# Designing a nanobody against a cytochrome c domain: a greasy loop with a polar rim

The target is a cytochrome c domain-containing protein from Pseudomonadota, possibly one domain of a longer chain. Proteins of this family typically hold a heme through a CXXCH motif, here C27 to H31.

Target sequence: MIQLTPVSAALDTARQAELLYLLKHDCGSCHGMTRKGGLGPPLLPENLRDRPPMFMENTVLDGRPGTPMPPWRGLLTEQEVRWLVEAIRRGEGL

The site poses a mixed chemical problem. One loop offers a hydrophobic surface: P68, P70, P71, W72, L75 and L76. Beside it lies a polar rim of H25, D26 and S29, with the positive charge of R15 further along. A binder has to cover the greasy part without leaving the polar groups unsatisfied.

The binder is a nanobody, numbered sequentially along the chain shown rather than by an antibody scheme.

Starting binder: EVQLVESGGGLVQAGGSLRLSCVASGITLGYHAQAWYRQPPGNERDWVATIWQDKTAYADSVKGRFTVSRDNAKNTLYLQMNSLEPEDTATYYCWDNANAIWGQGTLVTVSS

Backbone model:
């Protein structure tokens, strides 16, 4: 038996707003407040067009050892990270 | 001037405890993510623990032994380290995500 659960329907609007706040302030400090880069690489939609979404999701969940990019596993759920990555890829909050 | 200053490091025997402090000035720690990292001698800087909002996360090697906390009234981040092992020997750094800044570090040496 195979059943797929809709991902985008599970986050309420309050949580989405918290994730966008996180993106602007906690990610933007390194990736740029307009996502043009800084200490970390740029995160504009055109920079990410050819990258698999799952690669981005794993980077957020597991971090980059040896860098300040921390693992978010345990602070965010996989569903929340997937939502966040989708928001980044569509340029949300720019 | 924006600054994070760690303190509380020192020499401790295995099985012992230490509490590290990180005092912030020129910024407010607030709701943003703060973290502890550590750099063992001759190695890369490793993630230890993060606090964000009401949540904490820990590296597997320190779970159950270390506790990160924050006192917003004192603008201070803490790391309580219990059951210390020689492998915990490192310089410990405070990190503030929102301002992308490091502290200067405090050395912890755990003797067997």
């Amino acid at each position: 038996m195979i059943q797929l659960t809709p991902v985008s329907a599970a986050l309420d609007t309050a949580r989405q707003a918290e994730l966008l706040y996180l993106l602007k302030h906690d990610c933007g400090s390194c990736h740029g407040m307009t996502r043009k880069g800084g200490l970390g690489p740029p995160l504009l939609p055109e920079n990410l067009r050819d990258r698999p979404p799952m690669f981005m999701e794993n980077t957020v969940l597991d971090g980059r050892p040896g860098t300040p990019m921390p693992p978010w596993r345990g602070l965010l759920t996989e569903q929340e990270v997937r939502w966040l990555v989708e928001a980044i890829r569509r340029g949300e909050g720019l | 001037e924006v600054q994070l200053v760690e303190s509380g490091g020192g020499l401790v025997q295995a099985g012992g405890s230490l509490r590290l402090s990180c005092v912030a000035s020129g910024i407010t720690l607030g709701y943003h993510a703060q973290a502890w990292y550590r750099q063992p001698p001759g190695n890369e800087r490793d993630w230890v623990a993060t606090i964000w909002q009401d949540k904490t996360a820990y590296a597997d090697s320190v779970k159950g032994r270390f506790t990160v906390s924050r006192d917003n009234a004192k603008n201070t981040l803490y790391l309580q380290m219990n059951s210390l092992e020689p492998e915990d020997t490192a310089t410990y750094y405070c990190w503030d995500n929102a301002n992308a800044i490091w502290g200067q570090g405090t050395l912890v040496t755990v003797s067997s």

In this first template, W52 (CDR2) covers L22, W72 and L76, while W95 (CDR3) covers C30 and P68. N97 (CDR3) bonds to the backbone of D26, and its own backbone bonds to S29. All structures and binding outcomes below are computed by a structure prediction model; none is measured. Each candidate is compared with the template current at that point.

## 1. A33K/T56V/A98S

This triple mutation is strongly disfavored by the calculation, so the template stays. In the template, A33 (CDR1) sits against the target's W72 and makes a backbone hydrogen bond to D26. T56 (CDR2) grazes G74 and L75, and A98 (CDR3) lightly touches H25, D26 and S29. The candidate has no reliable predicted pose, so its new contacts cannot be read. Lysine may be too long for the place of a small alanine, but three changes came together and none can be blamed alone.

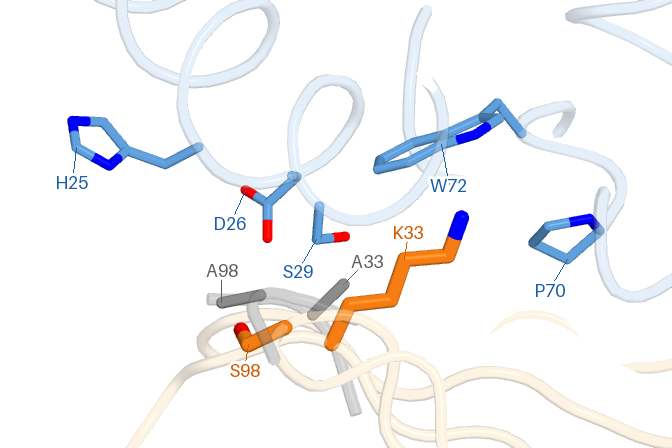
A33K and A98S near target residues H25, D26, S29, P70 and W72, with the old side chains in gray, the new ones in orange and the target in blue. Only one of the repeated predictions is pictured each time, with dashes for its possible hydrogen bonds; a bond that most other predictions lack is treated as absent in the text.

## 2. T50A

This single mutation is predicted to be severely damaging, and the template is kept. T50 (CDR2) rests on the target's L75. Alanine is smaller and lacks the hydroxyl, so it probably fills that spot less well. The model gives no dependable pose for the candidate, however, and the template's one contact here does not fully explain so large a loss.

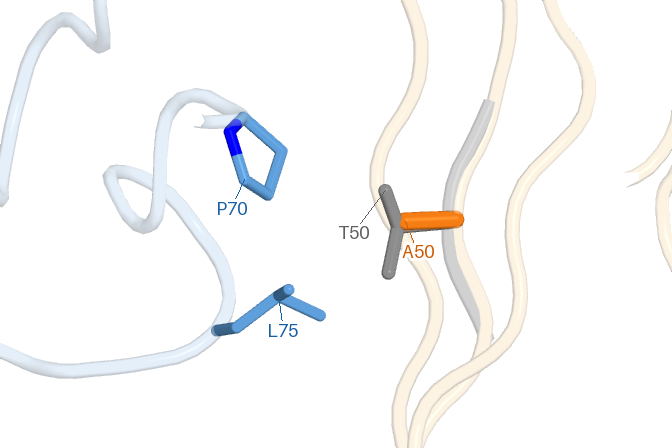
T50A, with the variant laid onto the template's pose, near target residues P70 and L75.

## 3. Q34N/W52Y/N97F

Predicted affinity is essentially unchanged, and the template is not replaced. Q34 (CDR1) has no steady target contact, before or after. Y52 keeps L22 and L76 but loses W72. F97 gives up the bond to the backbone of D26, packs against D26, P70 and W72, and keeps its backbone bond to S29. Elsewhere, W47 gains P70, while W95 and W102 lose P68, and K55 is no longer close to the like-charged R15. The new aromatic contacts at 97 may simply offset the losses.

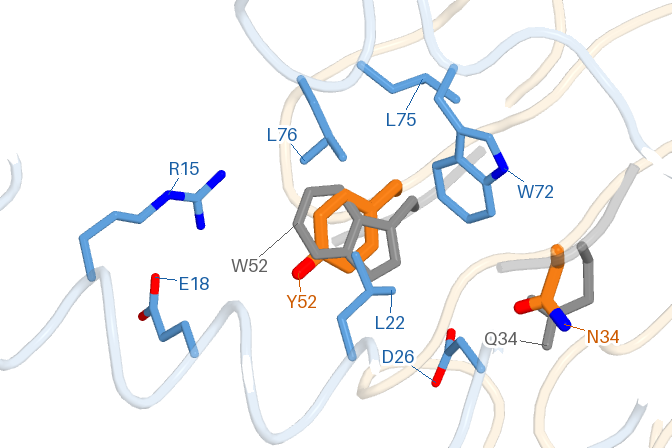
W52Y and Q34N near target residues R15, E18, L22, D26, W72, L75 and L76.

## 4. A33P/W52Y/N97I

This candidate is a better predicted binder and becomes the new template. P33 loses the backbone hydrogen bond to D26 but packs on both D26 and W72. Y52 covers L22, W72 and L75, where the tryptophan had covered L22, W72 and L76. I97 trades the bond to the backbone of D26 for packing on D26 and W72, and its backbone still bonds to S29. The binder's H32 (CDR1) loses its contacts with H25 and D26. A greasy isoleucine plausibly suits W72 better than a polar asparagine, but the gain belongs to the three mutations together.

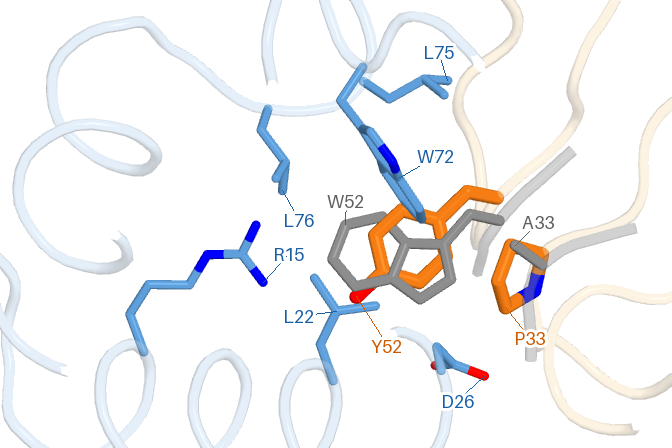
W52Y and A33P near target residues R15, L22, D26, W72, L75 and L76.

## 5. I97H

Histidine at 97 is expected to hurt, and the template from candidate 4 remains. H97 still packs on D26 and keeps the backbone bond to S29, but it exchanges W72 for P70. Y52 also loses W72. The binder's H32 regains H25 and a hydrogen bond to D26, yet this does not rescue the prediction. Histidine is more polar than isoleucine, which is probably a drawback beside a tryptophan.

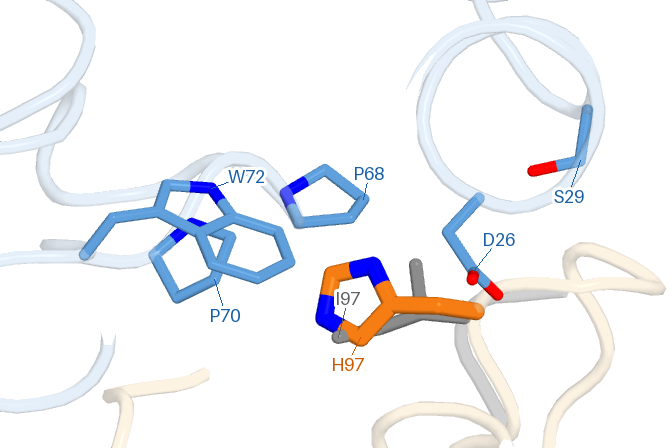
I97H near target residues D26, S29, P68, P70 and W72.

## 6. T56L

The calculation sees no real difference here, so the template is unchanged. T56 only grazes the target's G74 and L75, and L56 does the same. Leucine is larger and greasier, but extra hydrophobic surface probably counts for little where it finds no firm partner.

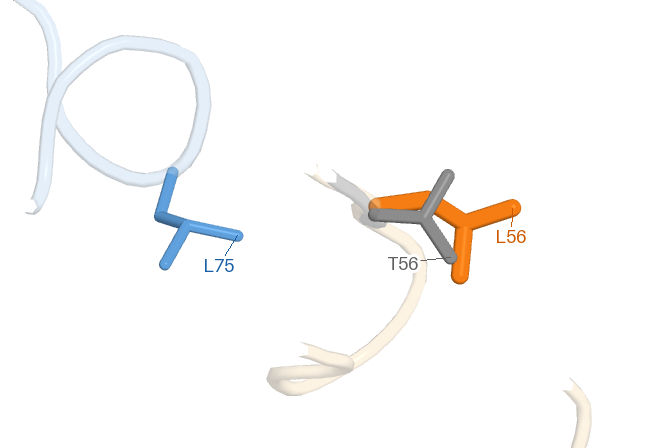
T56L near target residue L75.

## 7. K55Y/A57Q/W95S

Predicted affinity is much lower, and the template stands. K55 and A57 (both CDR2) pack on the target's L75, while W95 packs on C30 and P68. With the three mutations together, the model no longer settles on a trustworthy pose. Serine is far too small and polar to replace the surface of a tryptophan, which may be a large part of the problem. Still, this candidate cannot separate W95S from its two companions.

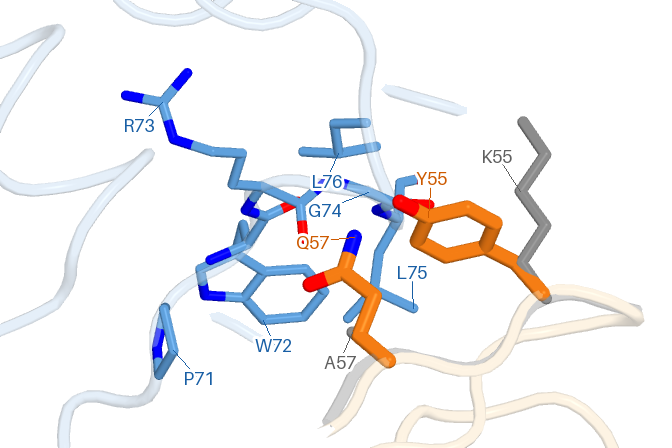
A57Q and K55Y, with the variant laid onto the template's pose, near target residues P71, W72, R73, G74, L75 and L76.

## 8. W95Y/I97T

This pair makes a far poorer predicted binder, and the template is retained. Y95 loses P68 and only grazes C30. T97 gains a hydrogen bond to D26, still packs on it and keeps the backbone bond to S29, but no longer reaches W72; nor does Y52. There are gains elsewhere: Y31 packs on the target's Y21, and H32 reaches H25 and D26. The likely lesson is that added polar contacts do not make up for lost hydrophobic cover, though the pair leaves open which mutation costs more.

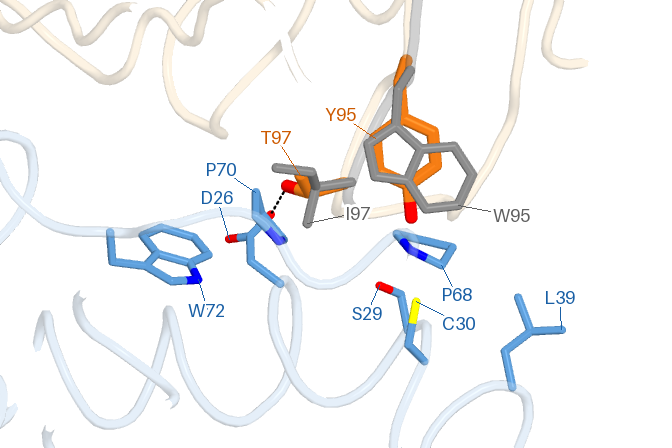
I97T and W95Y near target residues D26, S29, C30, L39, P68, P70 and W72.

## 9. D54S

This swap is predicted to be tolerated, with no meaningful change, so the template carries on as before. D54 (CDR2) has no steady contact with the target, and neither does S54. Removing a negative charge probably matters little at a position that does not engage the target.

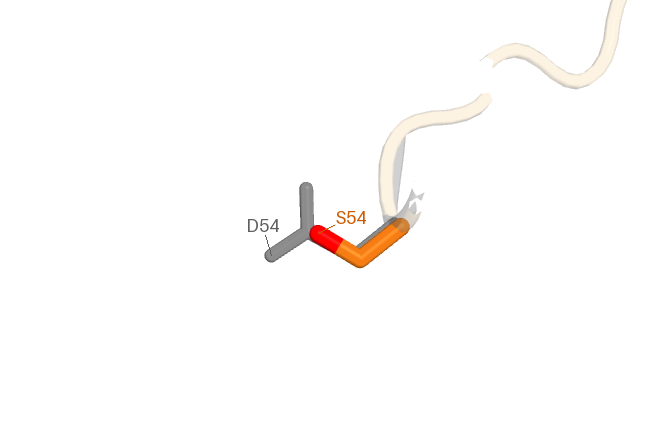
D54S, with no target residue close enough to be drawn.

## 10. Y52R/Q53T

The calculation disfavors this pair, and the template is not replaced. R52 forms a salt bridge with D26 and still packs on L22, but it loses W72 and L75 and brings its positive charge close to the target's R15. Q53 (CDR2) had only light contact with R15 and E18; T53 has no steady contact. H32 regains D26. Repulsion from R15 and the lost hydrophobic contacts may together outweigh the salt bridge, although Q53T came along too.

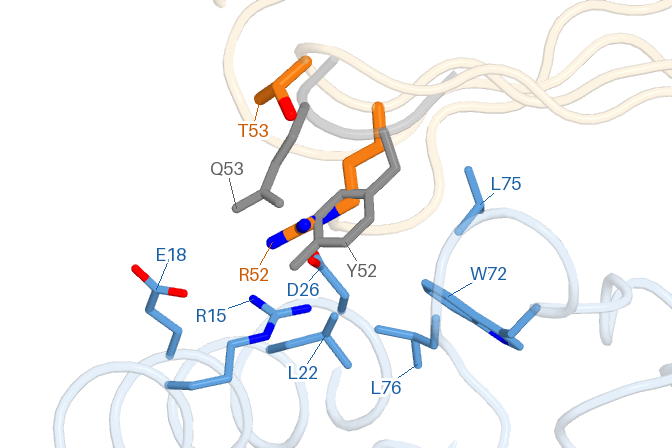
Y52R and Q53T near target residues R15, E18, L22, D26, W72, L75 and L76.

## 11. I97L/A98T

This pair is predicted to be advantageous and becomes the new template. L97 keeps the backbone bond to S29 and the packing on W72, adds P70 and gives up D26. A98 had touched H25, D26 and S29 only lightly, whereas T98 makes a hydrogen bond to D26. A greasy residue facing the loop beside a polar one facing the acid looks like a sensible division of labor, but the two contributions are not separated.

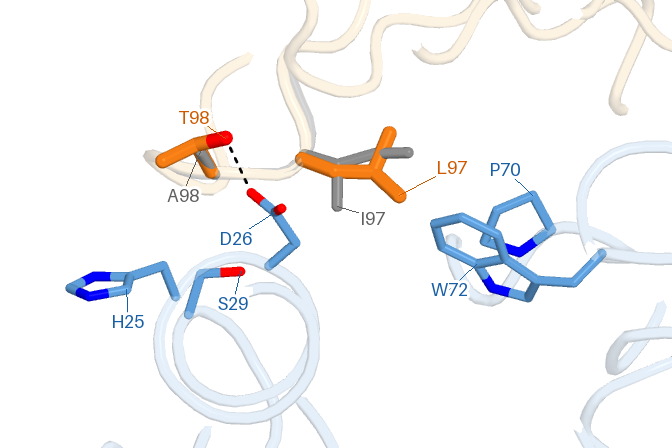
I97L and A98T near target residues H25, D26, S29, P70 and W72.

## 12. W95Y

Tested alone, this mutation gives a poorer predicted binder, and the template from candidate 11 stays. Y95 keeps P68 but loses C30. W47 (framework) gains P70, which is not enough to compensate. Tyrosine has a smaller ring system than tryptophan, so it probably covers less of this surface. Here the loss can be assigned to position 95 itself.

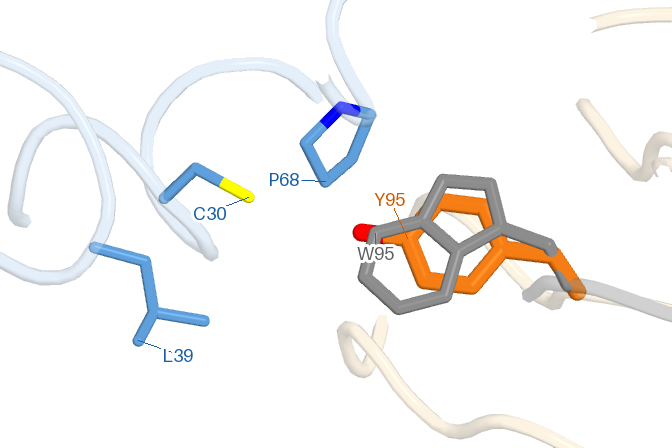
W95Y near target residues C30, L39 and P68.

## 13. P33N/L97V

Together these mutations are predicted to be highly damaging, and the template holds. P33 packs on D26 and W72; L97 packs on P70 and W72 while its backbone bonds to S29. No reliable pose emerges for the candidate. Replacing proline with polar, more flexible asparagine may be harmful beside W72, but this pair alone cannot say which mutation is responsible.

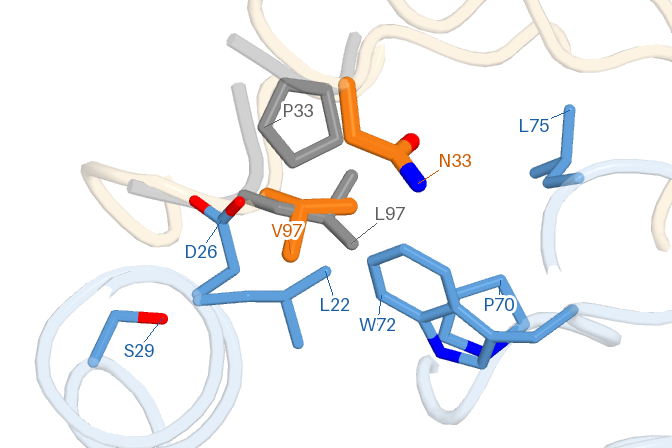
L97V and P33N near target residues L22, D26, S29, P70, W72 and L75.

## 14. T98H

Predicted affinity is higher with this single mutation, and the candidate becomes the new template. H98 keeps the hydrogen bond to D26 and adds packing on the target's H25. Nearby, W47 gains P70, and the side chain of W95 gains a hydrogen bond to the backbone of P68. Histidine can offer both a polar group and a flat aromatic ring, which plausibly suits a rim made of an acid and another histidine.

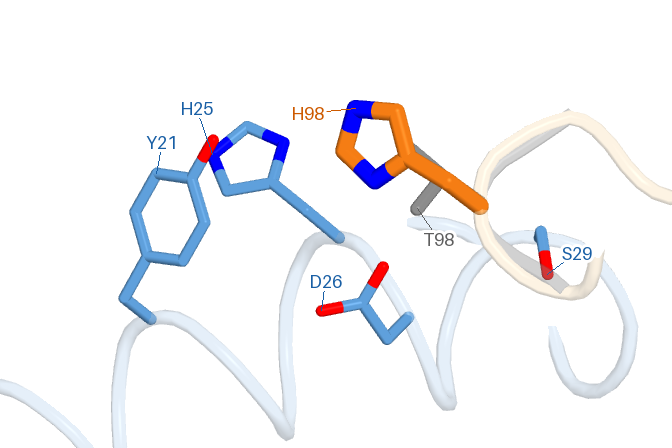
T98H near target residues Y21, H25, D26 and S29.

## 15. A100Y

The calculation comes down heavily against this mutation, and the template remains. A100 (CDR3) packs on the target's S29. Y100 instead reaches C30 and L39, but W47 loses P70, W95 loses its hydrogen bond to P68, and W102 (framework) loses P68. The bulk of tyrosine probably disturbs the surrounding contacts, at a cost its own new ones do not repay.

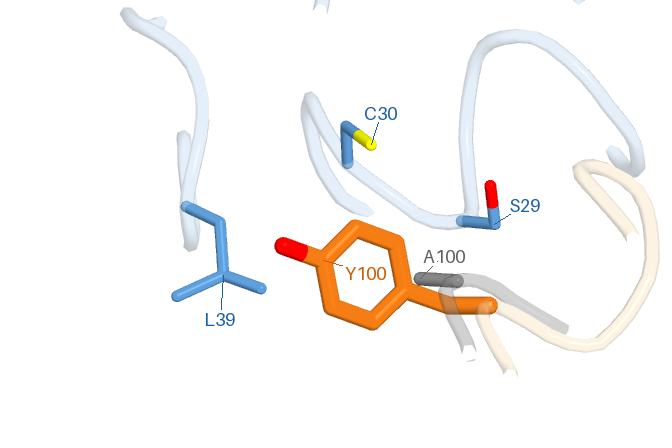
A100Y near target residues S29, C30 and L39.

## 16. L97V

Valine is predicted to perform about as well as leucine, so the template is kept. V97 retains the backbone bond to S29 but loses its packing on P70 and W72, and W47 loses P70 as well. Those losses would suggest a weaker binder, so the contacts do not explain the result. It does hint that P33N did more of the harm in candidate 13, although position 98 differed there.

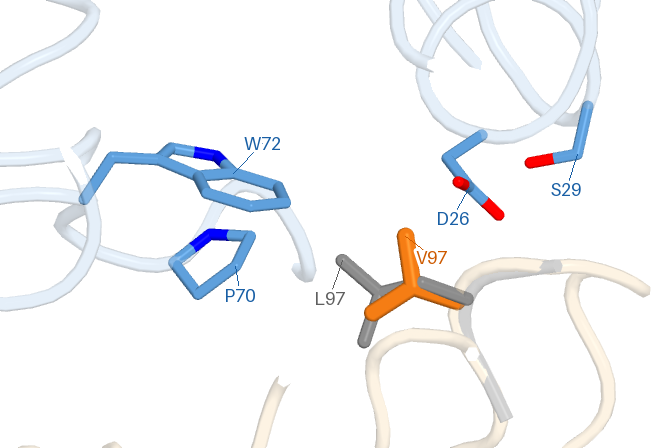
L97V near target residues D26, S29, P70 and W72.

## The final design

The overall best is candidate 14, which differs from the starting binder by A33P/W52Y/N97L/A98H. It is a far better predicted binder than the start, with a confidently modelled interface; whether it binds in reality is unknown.

Final binder: EVQLVESGGGLVQAGGSLRLSCVASGITLGYHPQAWYRQPPGNERDWVATIYQDKTAYADSVKGRFTVSRDNAKNTLYLQMNSLEPEDTATYYCWDLHNAIWGQGTLVTVSS

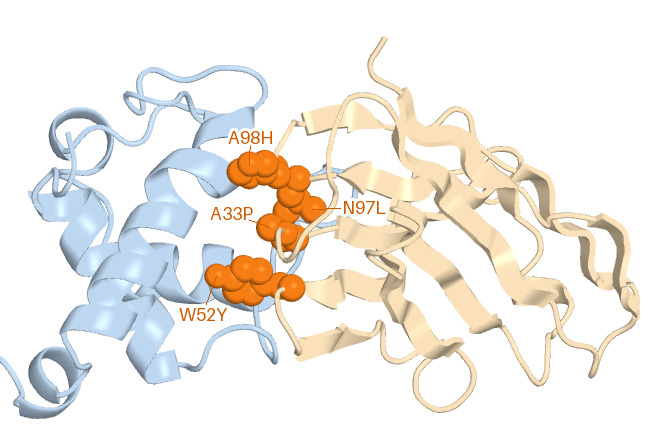
The whole final complex, with the target in pale blue, the binder in pale orange and the side chains that differ from the start as orange spheres.

## What this target wants from a binder

The predictions favor a large aromatic anchor in CDR3. W95 covers C30 and P68, and tyrosine in its place is predicted to be worse even on its own. Position 97 appears to want an aliphatic side chain near P70 and W72: isoleucine and leucine appear in improved candidates, valine matches leucine, and histidine is disfavored. Position 98 favors a polar side chain that can bond to D26, and histidine, which also packs on H25, is the best one tried.

In CDR2, T50 is worth keeping against L75. Tyrosine at 52 serves well over L22, W72 and L75, while arginine there, tested with Q53T, is a poor prospect near R15. Proline at 33 belongs to the improved design, though its own share is unproven. Positions 54 and 56 seem to matter little, judging by the single swaps tried.

What to avoid, on these predictions, is bulk at position 100, a smaller residue at 95, and trading hydrophobic cover of the loop for extra polar contacts.